The target is TsaE, a bacterial tRNA threonylcarbamoyladenosine biosynthesis protein.

Target sequence: MLSVITKSEKETQKFAYEFAKKLNLEQLPVIIKLIGEVGSGKTTFTRGFLKFFNIENVRSPSFTIINEYNVNSLKIYHIDFYRLKGFEFENLGIDEILMRKAIIIIEWAQNVNLNFEKTIDIKFEILSENERKITIFF

Starting nanobody, numbered sequentially along the chain: QVQLVESGGGLVQPGGSLRLSCVDSRSFFGLLGANWYRQAPGKERELVAALTSGGSTNYADSVKGRFTISRDNAKNTVYLQMRDLKPEDTAVYYCNLDLGFLGATGPWGQGTQVTVSS

Predicted structure:
């Protein structure tokens, strides 16, 4: 378990950028679950993470559910289950995506009945207007 | 959760050698890299060796040229080969994921005792 306190969106993005930089991309898939309330920093973290890969203008895919990014031969999926419940994910190809050699970032995974074998779980807690506690579980 | 199990410690005379092993139950060493720390009685835990996710190594000055960190991703194992051991190397040795950039450490195993005594 690893914990840090960030004091701005910029700090959260910098932390996420450095986390992405650490990953050995020969060890895919990497499944990352972002856990926290609305406004807790999950999408801010995702922006910083994806910035390492030169991906910009990142928004949570709450409407599209799945955003796909291609960086050379690397695939990155950003999935948001905010608007789904239970087994509503079954017609969206999620099971196939989870089998791919990719980075897979999931918001609101607890909304659906989907089992994950091995994940990195990142918990976001609001401490104040600008402060977040970010905890990484391996 | 990650569980880290250290082994390979023991009693050895000065100048001797030991190889420490660390097994990572979740197989994250390949993704993130690994570190070895040690803690002598009454002292703070200190970094001894680091292996980055990309394979680069770094060592504390006190062990350079004597200790070698390596990994075997197929076995989910990281090693610390210790040569030319000195009484000052006496400590409990701990492994962990290479997360120093984040300023925090994960859960610790029980460690493995290394005792260098004439």
């Amino acid at each position: 378990m690893l914990s840090v306190i960030t004091k701005s969106e910029k700090e959260t993005q910098k932390f996420a950028y450095e986390f992405a930089k650490k990953l050995n991309l020969e060890q895919l898939p990497v499944i990352i679950k972002l856990i926290g309330e609305v406004g807790s920093g999950k999408t801010t973290f995702t922006r910083g993470f994806l910035k390492f890969f030169n991906i910009e203008n990142v928004r949570s895919p709450s409407f599209t559910i799945i955003n796909e990014y291609n960086v050379n031969s690397l695939k990155i999926y950003h999935i948001d289950f905010y608007r789904l419940k239970g087994f509503e994910f079954e017609n969206l190809g999620i099971d196939e995506i989870l089998m791919r050699k990719a980075i897979i970032i999931i918001e609101w995974a607890q909304n659906v009945n989907l089992n994950f074998e091995k994940t990195i779980d990142i918990k976001f807690e609001i401490l104040s207007e600008n402060e977040r506690k970010i905890t990484i579980f391996f | 959760q990650v569980q880290l199990v250290e082994s390979g410690g023991g009693l050895v005379q000065p100048g001797g050698s030991l190889r420490l092993s660390c097994v990572d139950s979740r197989s994250f060493f390949g993704l993130l890299g690994a570190n070895w720390y040690r803690q002598a009685p009454g002292k703070e835990r200190e970094l001894v060796a680091a292996l980055t996710s990309g394979g680069s190594t770094n060592y504390a000055d006190s062990v350079k040229g004597r200790f070698t960190i390596s990994r075997d991703n197929a076995k989910n194992t990281v090693y610390l080969q210790m040569r030319d051991l000195k009484p000052e190397d006496t400590a409990v040795y701990y492994c962990n994921l290479d997360l120093g950039f984040l300023g925090a450490t994960g859960p610790w195993g029980q460690g493995t005792q290394v005792t260098v005594s004439s």

All structures and binding changes here are computed predictions, not measurements.

Round 1. In the starting binder, CDR1's F28 lies against target K118, I120 and F138, while CDR3's P107 grazes target M1. Is a gain, a loss or no change predicted from F28N+P107F?

Result: A large loss. N28 hydrogen-bonds to target F138's backbone but leaves K118 and I120, and F107 meets target M1. Binder V2 and R26 each lose a hydrogen bond. Asparagine is probably too small and polar here.

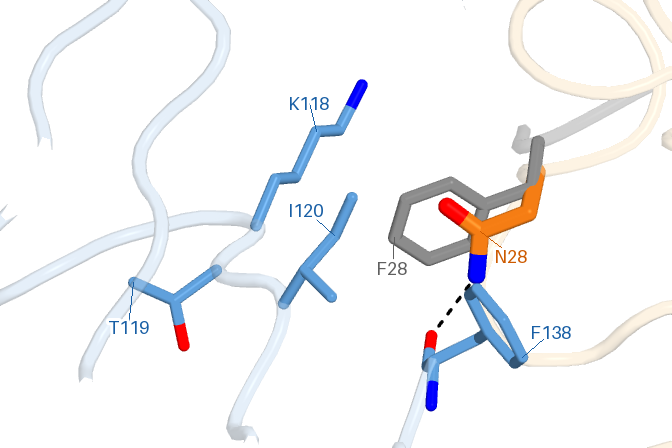
F28N near target K118, I120 and F138, with the old side chain gray, the new orange and target residues blue. Throughout, dashed lines are the polar contacts of just the one model drawn; a bond that most other predictions lack is treated as absent in the text.

Round 2. Binder G30 (CDR1) makes a backbone hydrogen bond to target N24, and L99 (CDR3) touches target L2 and F138. Can G30S+L99Y out-bind the running best in the model?

Result: No, it falls far short, with no reliable placement on the target. Serine may constrain the loop, or tyrosine's hydroxyl may suit the greasy patch poorly.

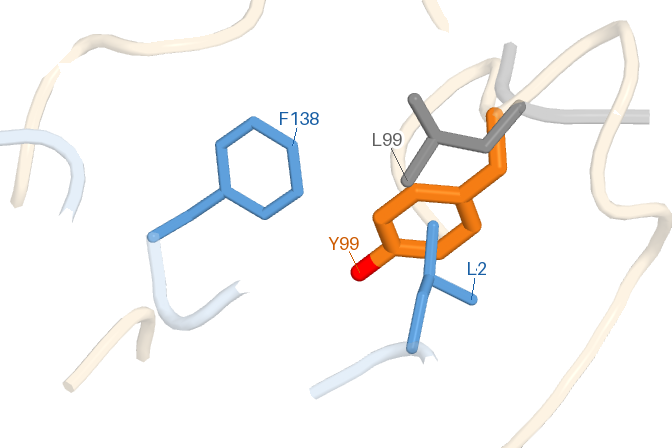
L99Y beside target L2 and F138.

Round 3. Binder L31 touches target L23, Q27 and V30 and bonds backbone to backbone with N24. Binder L102 touches target L2 and F15. True or false: L31I+L102P is predicted to cost binding.

Result: True, heavily. No dependable complex emerges. Isoleucine's branch near the backbone or proline's rigidity could distort a contact loop.

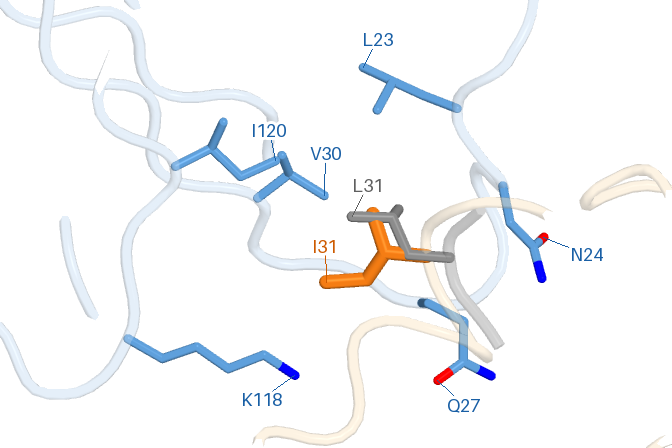
L31I among target L23, N24, Q27 and V30.

Round 4. Binder L32 touches target F138, and F101 lies along target helix residues E18, F19 and K22. How does L32W+F101I compare with the running best in predicted affinity?

Result: It falls short. W32 adds target F19, K22, L23 and I120, and I101 adds F15, but binder V2 and R26 lose hydrogen bonds. Tryptophan's bulk may displace its neighbors.

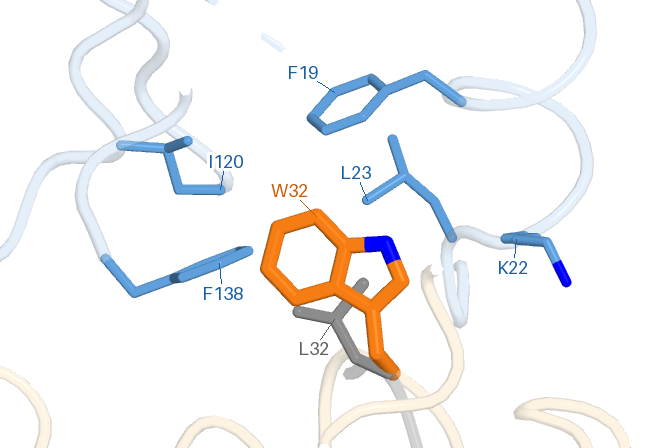
L32W among target F19, K22, L23, I120 and F138.

Round 5. Binder L31 sits by target L23, Q27 and V30, and L102 by target L2 and F15. Does the model give a gain, a loss or no change for L31I+L102R?

Result: A large loss, with the binding position unresolved. Isoleucine is again a suspect, though arginine also brings charge to a nonpolar patch.

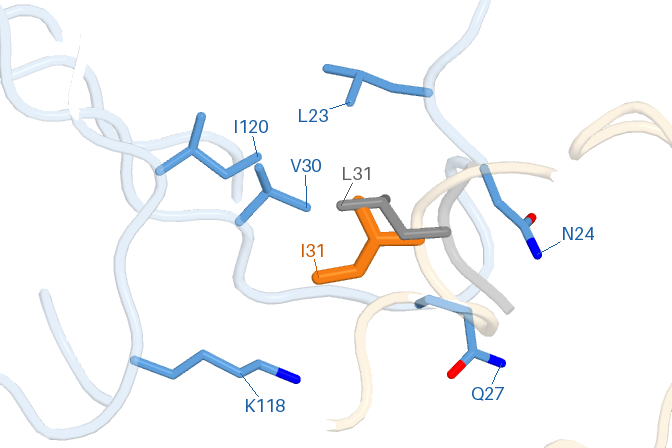
L31I near target L23, N24, Q27 and V30.

Round 6. Binder L99 and L102 share target L2, and touch F138 and F15 respectively. Is L99F+L102E expected to out-bind the running best?

Result: No, it falls short. F99 keeps the same partners, but E102 holds no lasting contact, plausibly because a carboxylate prefers water to this oily surface.

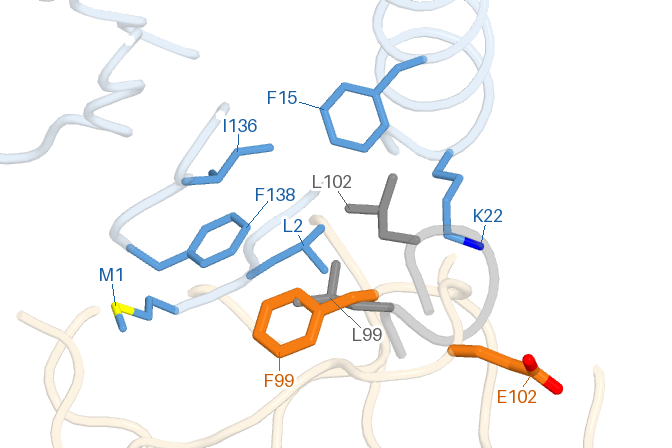
L99F+L102E near target L2, F15 and F138.

Round 7. CDR2's S53 hydrogen-bonds to target K22's backbone and touches N24, while binder L102 meets target L2 and F15. True or false: S53W+L102Y would lower predicted binding.

Result: True. W53 adds target L23 and Y102 adds V4, but binder D98, F101 and A104 each lose a contact. The larger rings may nudge CDR3 out of place.

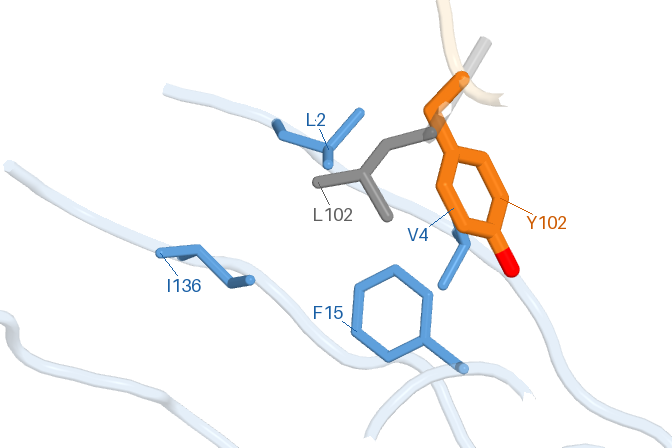
L102Y beside target L2, V4 and F15.

Round 8. Binder G30 bonds to target N24, and CDR3's D98 holds target K22 by a salt bridge and a backbone hydrogen bond. Where does the computed affinity of G30L+D98M stand against the running best?

Result: Far below, and the model cannot settle on a complex. Losing glycine's flexibility or the charge pair could be responsible.

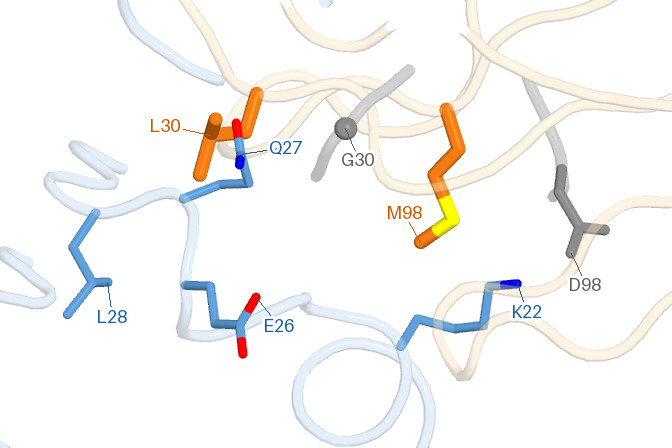
G30L+D98M laid onto the earlier design's pose, near target K22, E26 and Q27.

Round 9. In CDR3, L97 touches target F138, and F101 touches target E18, F19 and K22. Gain, loss or no change in predicted binding from L97F+F101L?

Result: A large loss, with no trustworthy arrangement. Both replacements stay hydrophobic, so shape may be the problem.

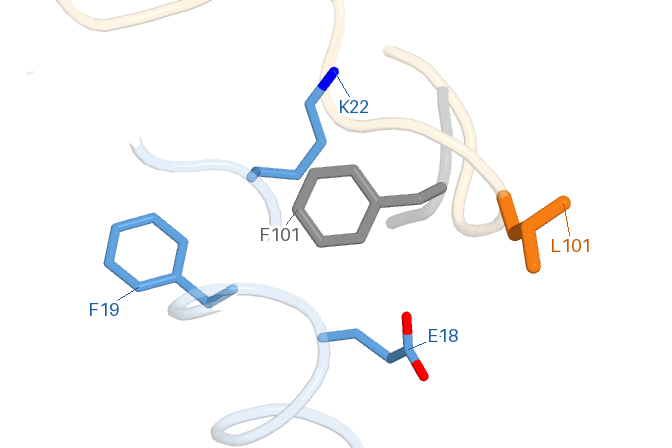
F101L laid onto the earlier design's pose, beside target E18, F19 and K22.

Round 10. Binder L31 contacts target L23, N24, Q27 and V30, and L32 contacts target F138. Can L31I+L32P beat the running best in predicted binding?

Result: No, it trails badly and its placement is uncertain. Every variant with isoleucine at 31 has lost heavily, although proline could itself bend CDR1.

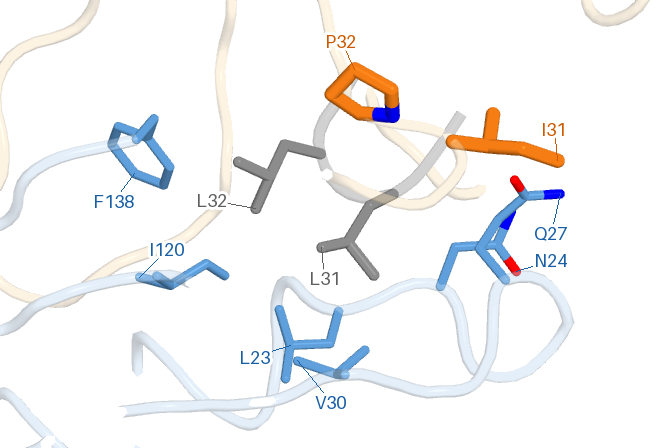
L31I+L32P laid onto the earlier design's pose, near target L23, V30 and F138.

Round 11. Binder L31 nestles against target L23, Q27 and V30, and F101 against target E18, F19 and K22. True or false: L31F+F101Q costs binding in the model.

Result: True, a great deal, and no credible complex is found. Position 31 may need leucine's particular shape, and glutamine may be too polar beside target F19.

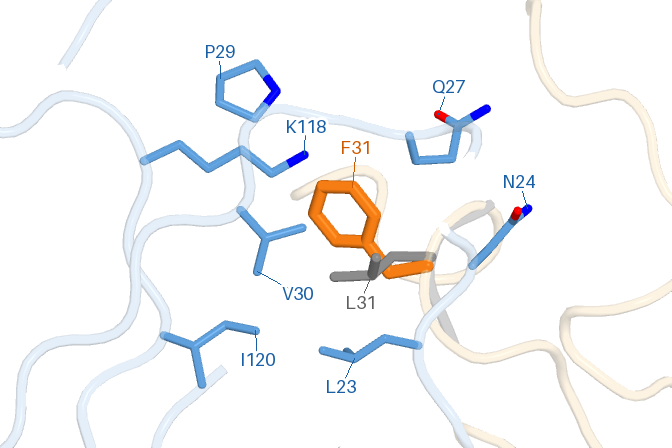
L31F among target L23, Q27, P29 and V30.

Round 12. Binder F101 covers target E18, F19 and K22, and L102 covers target L2 and F15. How does F101I+L102M compare with the running best in expected affinity?

Result: It does better and becomes the running best. I101 adds target F15, while M102 trades L2 for E11. Binder L99 gains target F19, though R26 and D98 each lose a hydrogen bond. The pair may fit the helix more closely. Since F101I also appeared in round 4's loss, its companion seems to matter.

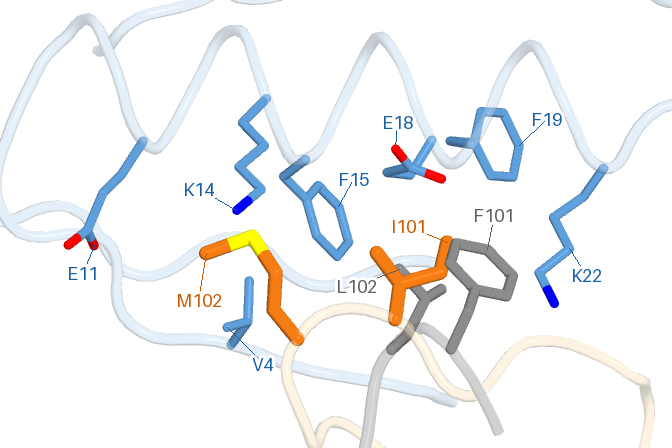
F101I+L102M along target E11, F15, E18, F19 and K22.

Round 13. Binder G30 bonds to target N24, and P107 rests on target M1. Is G30Y+P107M predicted to bring a gain, a loss or no change?

Result: A loss. Y30 touches target L23, N24 and Q27, and M107 adds L2, but binder V2 leaves target F138 and R26 loses its bond to target K118. Every replacement of G30 has accompanied a loss, suggesting that glycine helps seat CDR1.

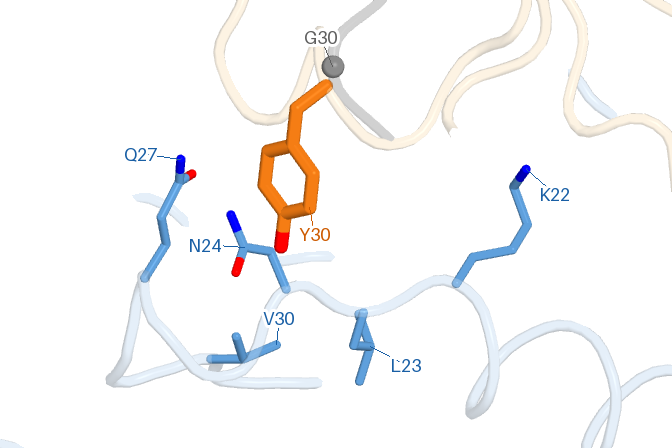
G30Y near target L23, N24 and Q27, with the old binder laid onto the new pose.

Round 14. Binder F28 touches target K118, I120 and F138, while CDR3's G100 has no stable partner. Can F28W+G100R out-bind the running best, as modelled?

Result: Yes, and both replacements carry forward. W28 keeps those contacts and adds target T119, while R100 only brushes target K22. The broader ring is a plausible cause, though it is not tested alone.

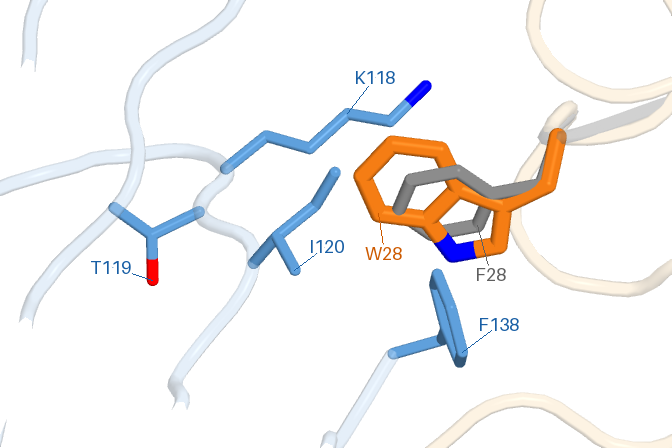
F28W against target K118, T119, I120 and F138.

Round 15. Binder S27 bonds through its backbone to target K118, and D98 forms a salt bridge with target K22. True or false: S27G+D98G would weaken predicted binding.

Result: False; it gains and becomes the running best. G27 keeps the bond, but G98 gives up the salt bridge. Binder P107 gains target F138, while binder Q1 and I101 lose target F137 and K22 respectively. The contacts do not explain the gain, though added flexibility may help the loops settle.

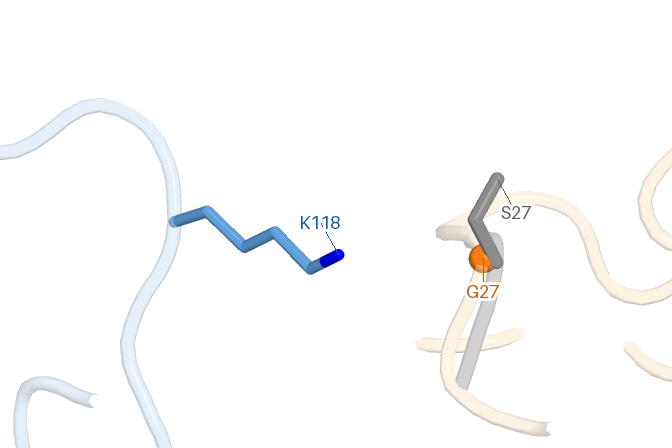
S27G beside target K118.

Round 16. In CDR3, A104 touches target L2, and T105 skims target M1 and L2. How does A104L+T105L measure up to the running best in predicted affinity?

Result: It falls far short. L104 adds target V4, and L105 only grazes L2. These contacts leave the loss unexplained.

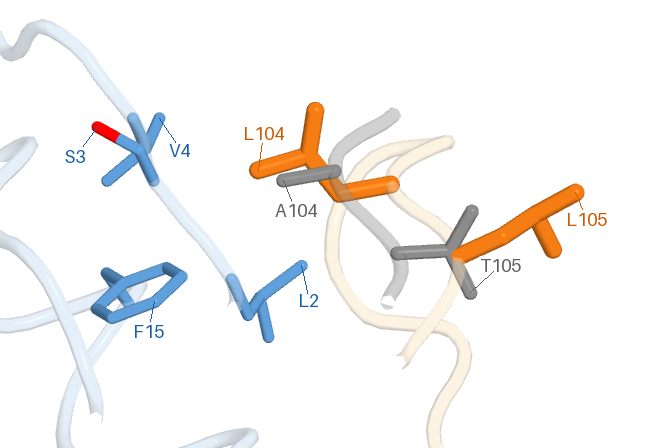
A104L+T105L near target L2, S3, V4 and F15.

The best design overall is that of round 15, carrying S27G+F28W+D98G+G100R+F101I+L102M. It is predicted to bind far better than the start, with a confidently modelled interface.

Final sequence: QVQLVESGGGLVQPGGSLRLSCVDSRGWFGLLGANWYRQAPGKERELVAALTSGGSTNYADSVKGRFTISRDNAKNTVYLQMRDLKPEDTAVYYCNLGLRIMGATGPWGQGTQVTVSS

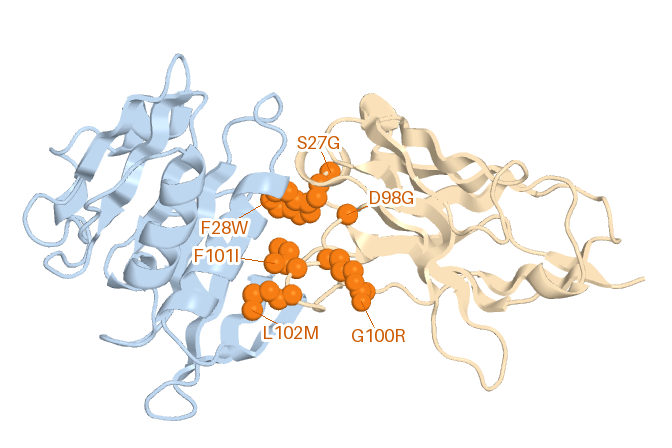
The final complex, with the target pale blue, the binder pale orange and side chains differing from the start as orange spheres.

Against TsaE, the predictions favor a fitted hydrophobic surface edged with backbone hydrogen bonds. In CDR1, they favor a large aromatic at 28 against target K118, I120 and F138, glycine at 30, and leucines at 31 and 32. In CDR3, they favor leucines at 97 and 99 by target F138, with isoleucine at 101 and methionine at 102 along the target helix around F15. Binder V2 bonds to target F138, R26 and G27 to target K118, and G30, L31 and S53 to target N24. The salt bridge to target K22 appears dispensable.

The predictions discourage replacing binder G30 or L31, putting charge at 102 or proline at 32 or 102, and adding bulk at 32, 53, 104 or 105, even when it makes more contacts. Because every replacement comes paired, each preference at a single position remains an inference.